# Interface mutations in a nanobody against a Campylobacter WGR domain-containing protein

The target was a WGR domain-containing protein from an unclassified Campylobacter.

Target sequence: MQTTIFRATDKGNTRYYQMSMEQTLFNTFLVERKYGNVNYKSHTGLKIDYFDELEQAQAFYDKMLKNKAKKGYK

Starting nanobody, numbered sequentially: QVQLQESGGGLVQAGGSLRLSCAASGRTDRIDIMGWFRQAPGKEREFVAAVRWDNGRTYNADSVKGRFTISRDNAKNTVSLQMNSLKPEDTAVYYCAAQVLDRDELRLEYYWGQGTQVTVSS

Predicted structure:
């Protein structure tokens, strides 16, 4: 499952926030969050979080998406 | 690209021990998890044990808890599996596996060794 959301800045730049959630072959669940400015080649940040249960990973994913929506991402 | 090479397989009597090793080479800076799977004749491949590269947390299948211990050496990009109290049902080909995150596509990639035979005689 992957979502990419965007926010415009006051200076006319656009920031992206890309999230993915996957089950691993090793019986763990992974949430990844990559973010930066669409005008730059490299991301400014990358977060990787592991969870033992699908429900925990899903709740984290939904919470992060909701928090970014409050900050103007869509 | 990650290449994996297993070693340490062989023949051992029940109750004995073996230590498997797996060395990773290539783009090893992207490895997130390494571990072991096994496949006995006529059975599906099953998870055995894994270790997270970032914090050293380990995971074990219920069938091997208390008998097998996975460990890592980050300086050498090597994982080892210490197998104690071996049983005939542990007989299988053991495969090393590495999980790598493609940070451009945010997609998991898996790399596999060729396998090493472990045979436990009664």
């Amino acid at each position: 499952m992957q979502t990419t959301i965007f926010r415009a800045t006051d200076k006319g730049n656009t920031r992206y926030y890309q999230m993915s959630m996957e089950q691993t072959l090793f019986n763990t669940f992974l949430v990844e969050r990559k973010y930066g400015n669409v005008n730059y080649k490299s991301h400014t940040g990358l977060k990787i979080d592991y969870f033992d249960e699908l429900e925990q990973a899903q709740a984290f994913y939904d919470k992060m998406l909701k928090n970014k929506a409050k900050k103007g991402y869509k | 690209q990650v290449q994996l090479q297993e070693s340490g397989g062989g023949l051992v009597q029940a109750g004995g021990s073996l230590r498997l090793s797996c060395a990773a080479s290539g783009r090893t800076d992207r490895i997130d998890i390494m571990g072991w799977f096994r496949q006995a004749p006529g059975k599906e491949r099953e998870f055995v044990a894994a270790v997270r590269w970032d914090n050293g947390r380990t995971y074990n299948a219920d069938s091997v808890k208390g008998r097998f211990t996975i460990s890592r050496d980050n300086a050498k990009n090597t994982v080892s599996l210490q197998m104690n109290s071996l049983k005939p049902e542990d007989t299988a080909v053991y495969y090393c596996a590495a999980q790598v995150l493609d940070r451009d596509e945010l997609r998991l990639e898996y790399y596999w060794g060729q396998g090493t035979q472990v045979t436990v005689s009664s």

All structures and effects on binding were computed, and none was tested experimentally.

## CDR2 and CDR3 against the target's strands and loop

With A50->E, R52->S and L106->R, the binder was predicted to bind far more loosely than the starting design. Binder A50 had rested on target F26, R52 on target Y50, and L106 on target Q18, E32 and K34. The variant could not be placed reliably. Replacing nonpolar side chains with charged ones may have been costly, but no single mutation could be blamed.

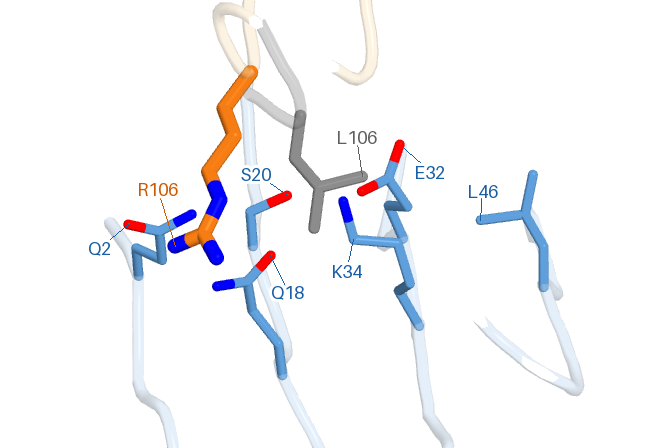
L106->R near target Q18, E32 and K34, with the old side chain in gray, the new one in orange and target residues in blue. In every panel, a dashed line is a polar contact in that particular model; the text counts only contacts that most of the models share.

The predicted affinity of the Q99->D, R103->Q and Y110->N variant came out far ahead of the starting design, making it the best design so far. Binder Q99 had touched target T24 and F26 and hydrogen-bonded to target Y50, whereas D99 lay against target T24 and L25 and bonded to the L25 backbone. Binder N110 still touched target L25 but lacked the tyrosine's backbone bond and F26 contact. Binder Q103 stayed on target L46 and added a backbone hydrogen bond to target K34. Elsewhere, binder D32 gained contacts with target L30 and Y50, close to the like-charged target E32. This comparison did not separate the mutations' contributions.

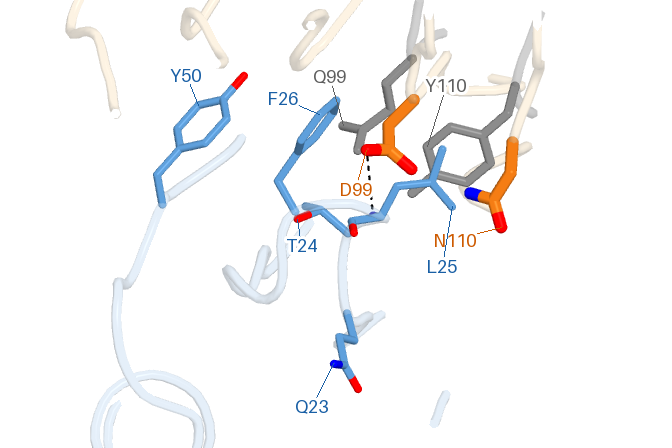
Q99->D and Y110->N with target T24, L25, F26 and Y50.

The L108->T variant was modeled as binding far less tightly than the best design so far. Binder L108 had packed against target E22, T24 and L30, with a backbone hydrogen bond to E22. Threonine gave no dependable binding arrangement, perhaps because it was too short and polar to cover this patch.

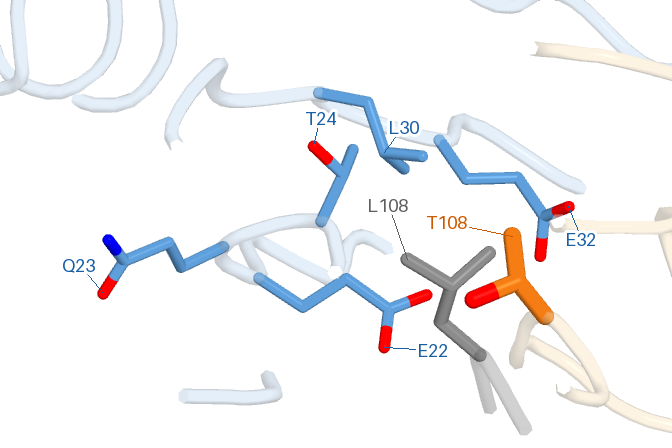
L108->T with target E22, T24 and L30.

Carrying D99->P, the binder formed a much weaker predicted interaction. Proline touched target T24 and F26 but lacked the aspartate's contact and hydrogen bond with target L25, and binder I33 lost touch with target T24. Proline also restricts the backbone and has no amide hydrogen, which may have distorted the base of CDR3.

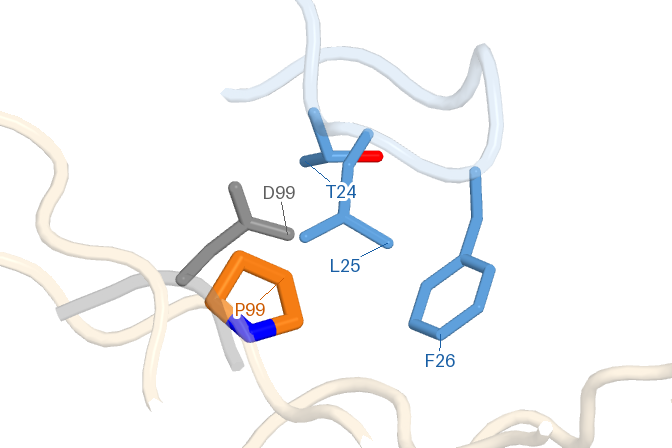
D99->P beside target T24, L25 and F26.

D104->T was expected to improve binding and was carried forward. Both residues made the same backbone hydrogen bond to target K34, so the contacts did not explain the gain.

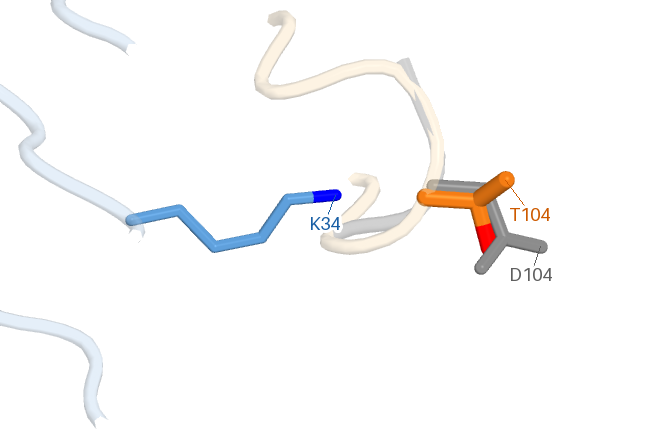
D104->T beside target K34.

With Y59->D, the binder was predicted to hold the target much more loosely than the best design so far. Binder Y59, in CDR2, had lain against target T28 and hydrogen-bonded to target D52, whereas aspartate made no lasting contact. It was probably too short to reach, and its charge may have been repelled by target D52.

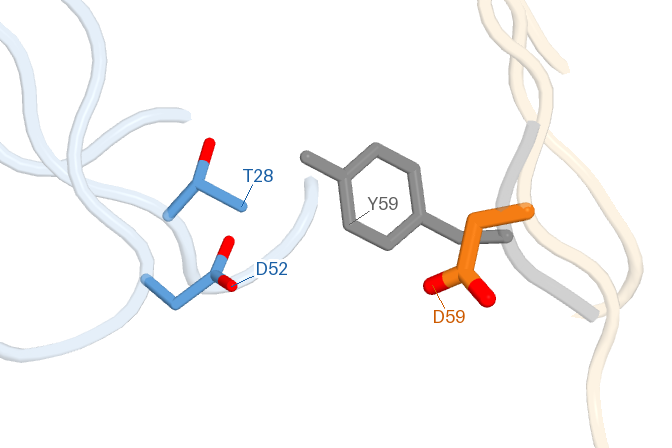
Y59->D with target T28 and D52.

## The surface around target T24, L30 and Y50

The computed affinity of the L108->I variant fell far behind that of the best design so far. Isoleucine retained the leucine's contacts with target E22, T24 and L30, including the backbone bond. However, binder D32 lost its contact with target L30, and binder Y59 its bond to target D52. Branching nearer the backbone may have altered how the binder sat, although the local contacts offered no explanation.

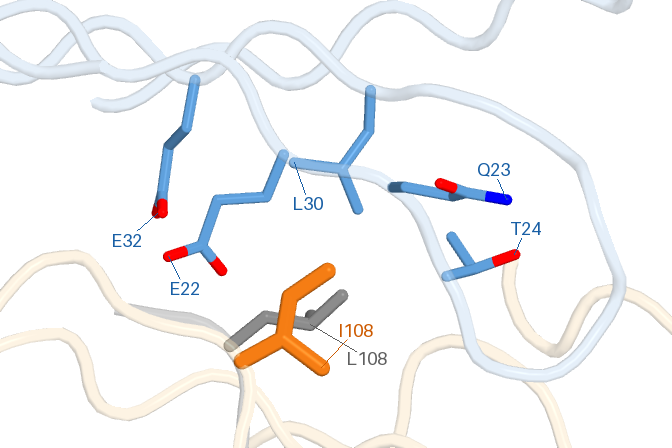
L108->I with target E22, T24 and L30.

The variant combining I33->A, D99->E and L108->Q was predicted to bind far less tightly. The binder shifted on the target, and its A33 kept target F26 but lost T24. Binder E99 preserved the bond to the target L25 backbone, while Q108 left the leucine's site and only grazed target E32 and Y50. Losing the leucine was a plausible cause, but the mutations were not tested separately.

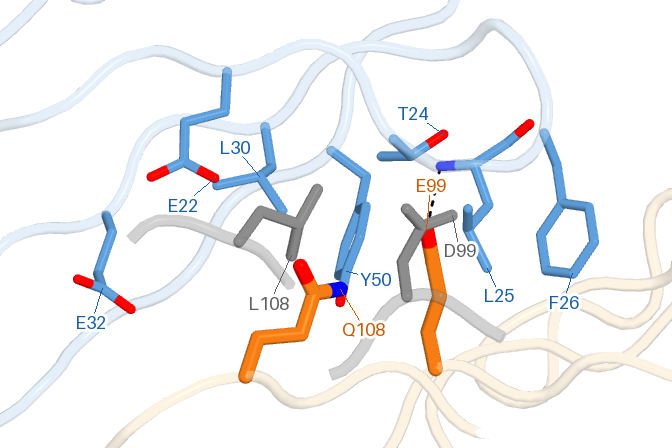
D99->E and L108->Q among target E22, T24, L25, F26, E32 and Y50.

Carrying D32->S in CDR1, the binder formed a modeled interaction that roughly matched the best design so far, and the mutation was not kept. Serine retained the hydrogen bond to target Y50 and removed the negative charge near target E32, which gained a salt bridge with binder R30. The loss of this position's packing against target L30, along with some CDR3 contacts, may have offset those benefits.

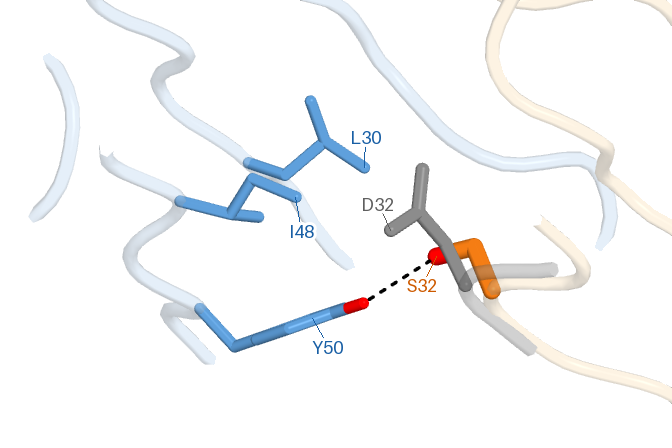
D32->S with target L30, I48 and Y50.

L108->F was expected to weaken binding greatly. Where leucine had fitted against target E22, T24 and L30, phenylalanine left the binder without a well-defined placement. The ring was probably too bulky, suggesting that hydrophobicity alone did not satisfy this site.

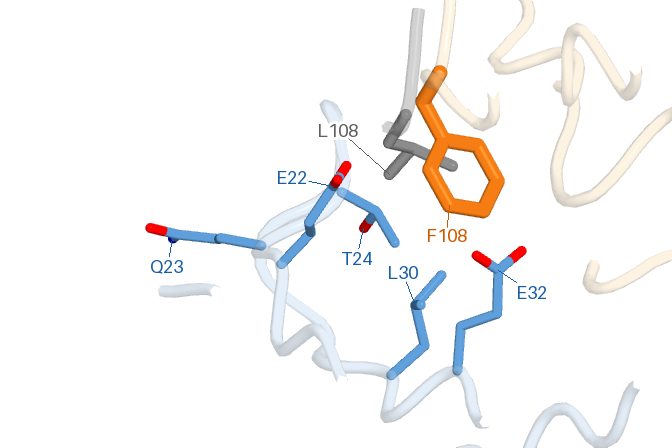
L108->F with target E22, T24 and L30.

With R52->V, predicted binding was far looser. Binder R52, in CDR2, had leaned on target Y50, and the valine variant yielded no reliable complex. Arginine's long chain and flat, charged tip can lie along an aromatic ring, a contact that valine was probably too short to make.

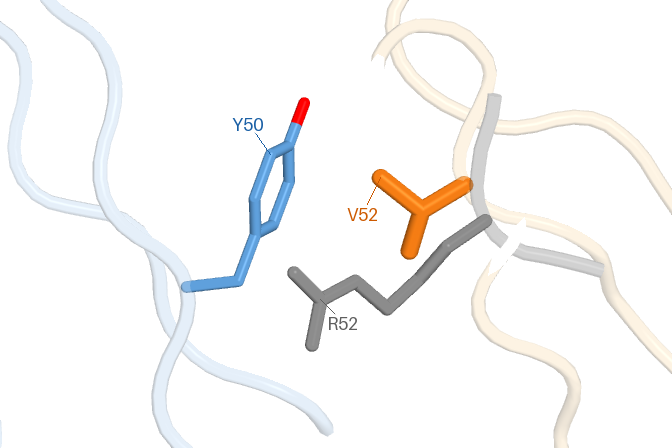
R52->V beside target Y50.

The predicted affinity of the D99->Q variant, which restored the starting residue, came out far behind the best design so far. Aspartate had engaged target T24 and L25, but with glutamine the binding geometry became uncertain. This suggested that D99 had contributed to the earlier triple mutant's gain, and that a longer side chain fitted this background poorly.

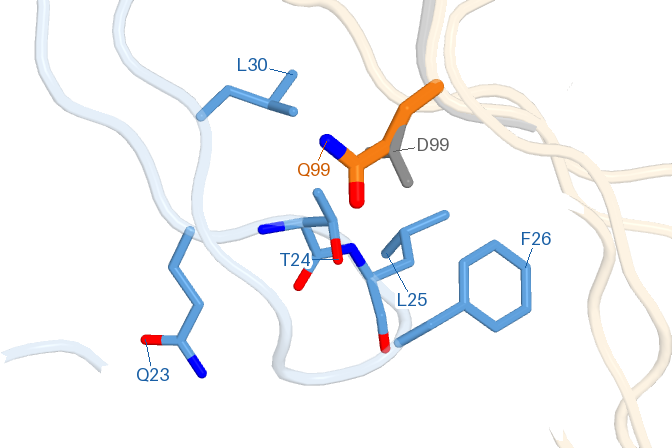
D99->Q, overlaid on the earlier design's pose, with target T24, L25 and F26.

The D32->L variant was modeled as binding more tightly and became the best design so far. Leucine kept the contacts with target L30 and Y50, hydrogen-bonded to Y50 through the backbone, and reached target I48, which binder L101 no longer touched. Because serine had also removed the charge without a net gain, the improvement probably came from better coverage of this hydrophobic patch.

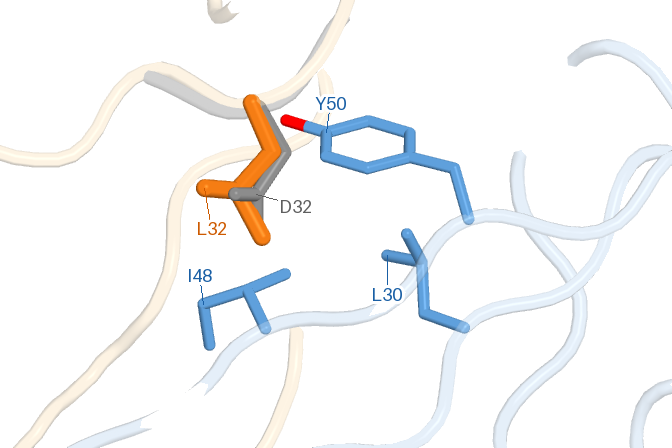
D32->L with target L30, I48 and Y50.

## The target's L25–F26 loop and nearby Y50

Carrying N110->Q, the binder formed a predicted interaction about as strong as that of the best design so far, and N110 was retained. Both amides rested on target L25, so the added length brought no new contact.

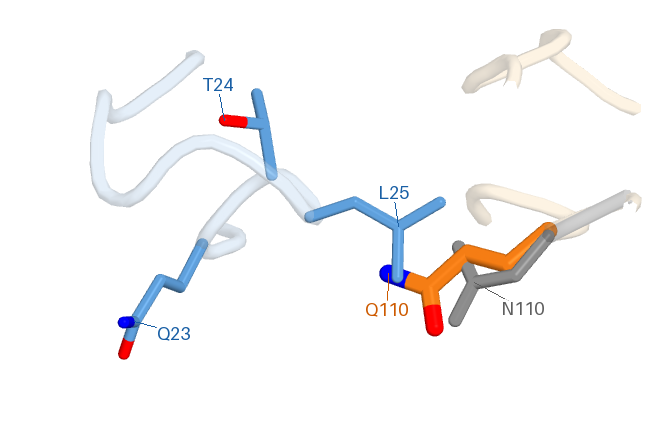
N110->Q beside target Q23, T24 and L25.

I33->F was expected to leave binding about as it was and was not adopted. The larger CDR1 side chain kept target T24 and F26 and also reached T28 and Y50. In exchange, binder L32 lost its contacts with target Y50, and binder Y59 its bond to target D52. The gains and losses appeared to cancel.

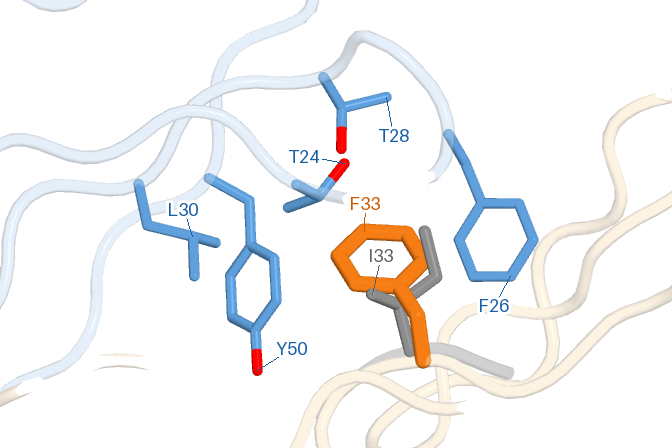
I33->F with target T24, F26, T28 and Y50.

With D99->V, the binder was predicted to bind much like the best design so far, and D99 stayed. Valine gave up target T24 and the bond to the L25 backbone but packed against target L25 and F26, while binder A97 also reached L25. Nonpolar packing apparently compensated for the hydrogen bond, so compactness may have mattered more here than charge.

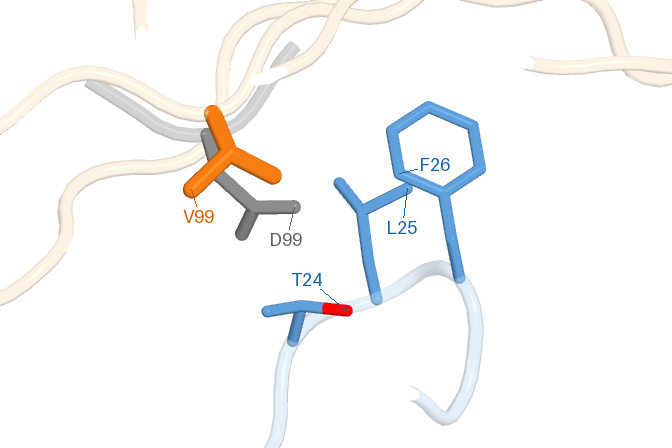
D99->V beside target T24, L25 and F26.

The computed affinity of the W53->D variant came out about even, and the mutation was not kept. Both residues at this CDR2 position only brushed target Y50, which probably explained why so large a chemical change mattered so little.

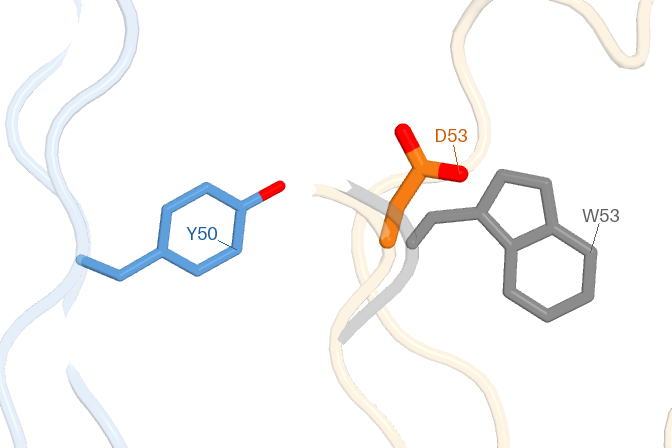
W53->D near target Y50.

## The interface as a whole

The best design overall carried D32->L, Q99->D, R103->Q, D104->T and Y110->N. It was predicted to bind far more tightly than the starting nanobody, and its interface was modeled with confidence.

Final sequence: QVQLQESGGGLVQAGGSLRLSCAASGRTDRILIMGWFRQAPGKEREFVAAVRWDNGRTYNADSVKGRFTISRDNAKNTVSLQMNSLKPEDTAVYYCAADVLDQTELRLENYWGQGTQVTVSS

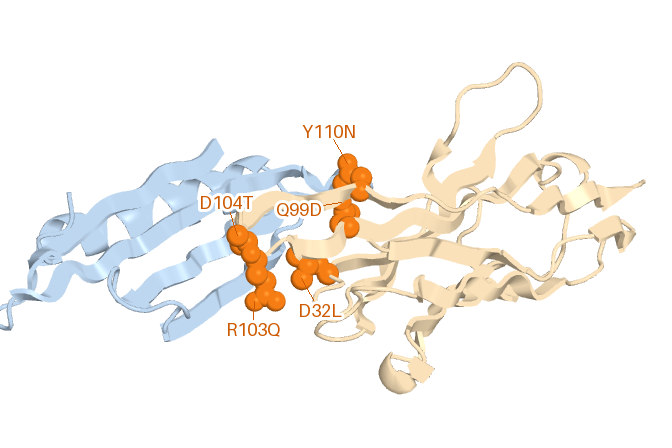
The final complex, with the target in pale blue, the binder in pale orange and the mutated side chains as orange spheres.

The predictions favored closely fitted nonpolar side chains on the target's strands. Binder position 108 needed leucine against target E22, T24 and L30, and position 32 did best with leucine against target L30, I48 and Y50. At the target's L25–F26 loop, binder position 99 suited a compact aspartate or valine. In CDR2, the models preferred the long R52 on target Y50 and the aromatic, hydrogen-bonding Y59 at target T28 and D52. Threonine was favored over aspartate at binder position 104, for unclear reasons.

In the final model, binder I33, F37, F47 and A50 surrounded target F26, binder R57 formed a salt bridge with target D52, and binder L106 lay across the target's strands, although most of these were never varied alone. Binder positions 33, 53 and 110 each tolerated a substitution. The predictions argued against replacing binder L108, even with isoleucine, against proline or glutamine at 99, and against short replacements such as valine at 52 or aspartate at 59.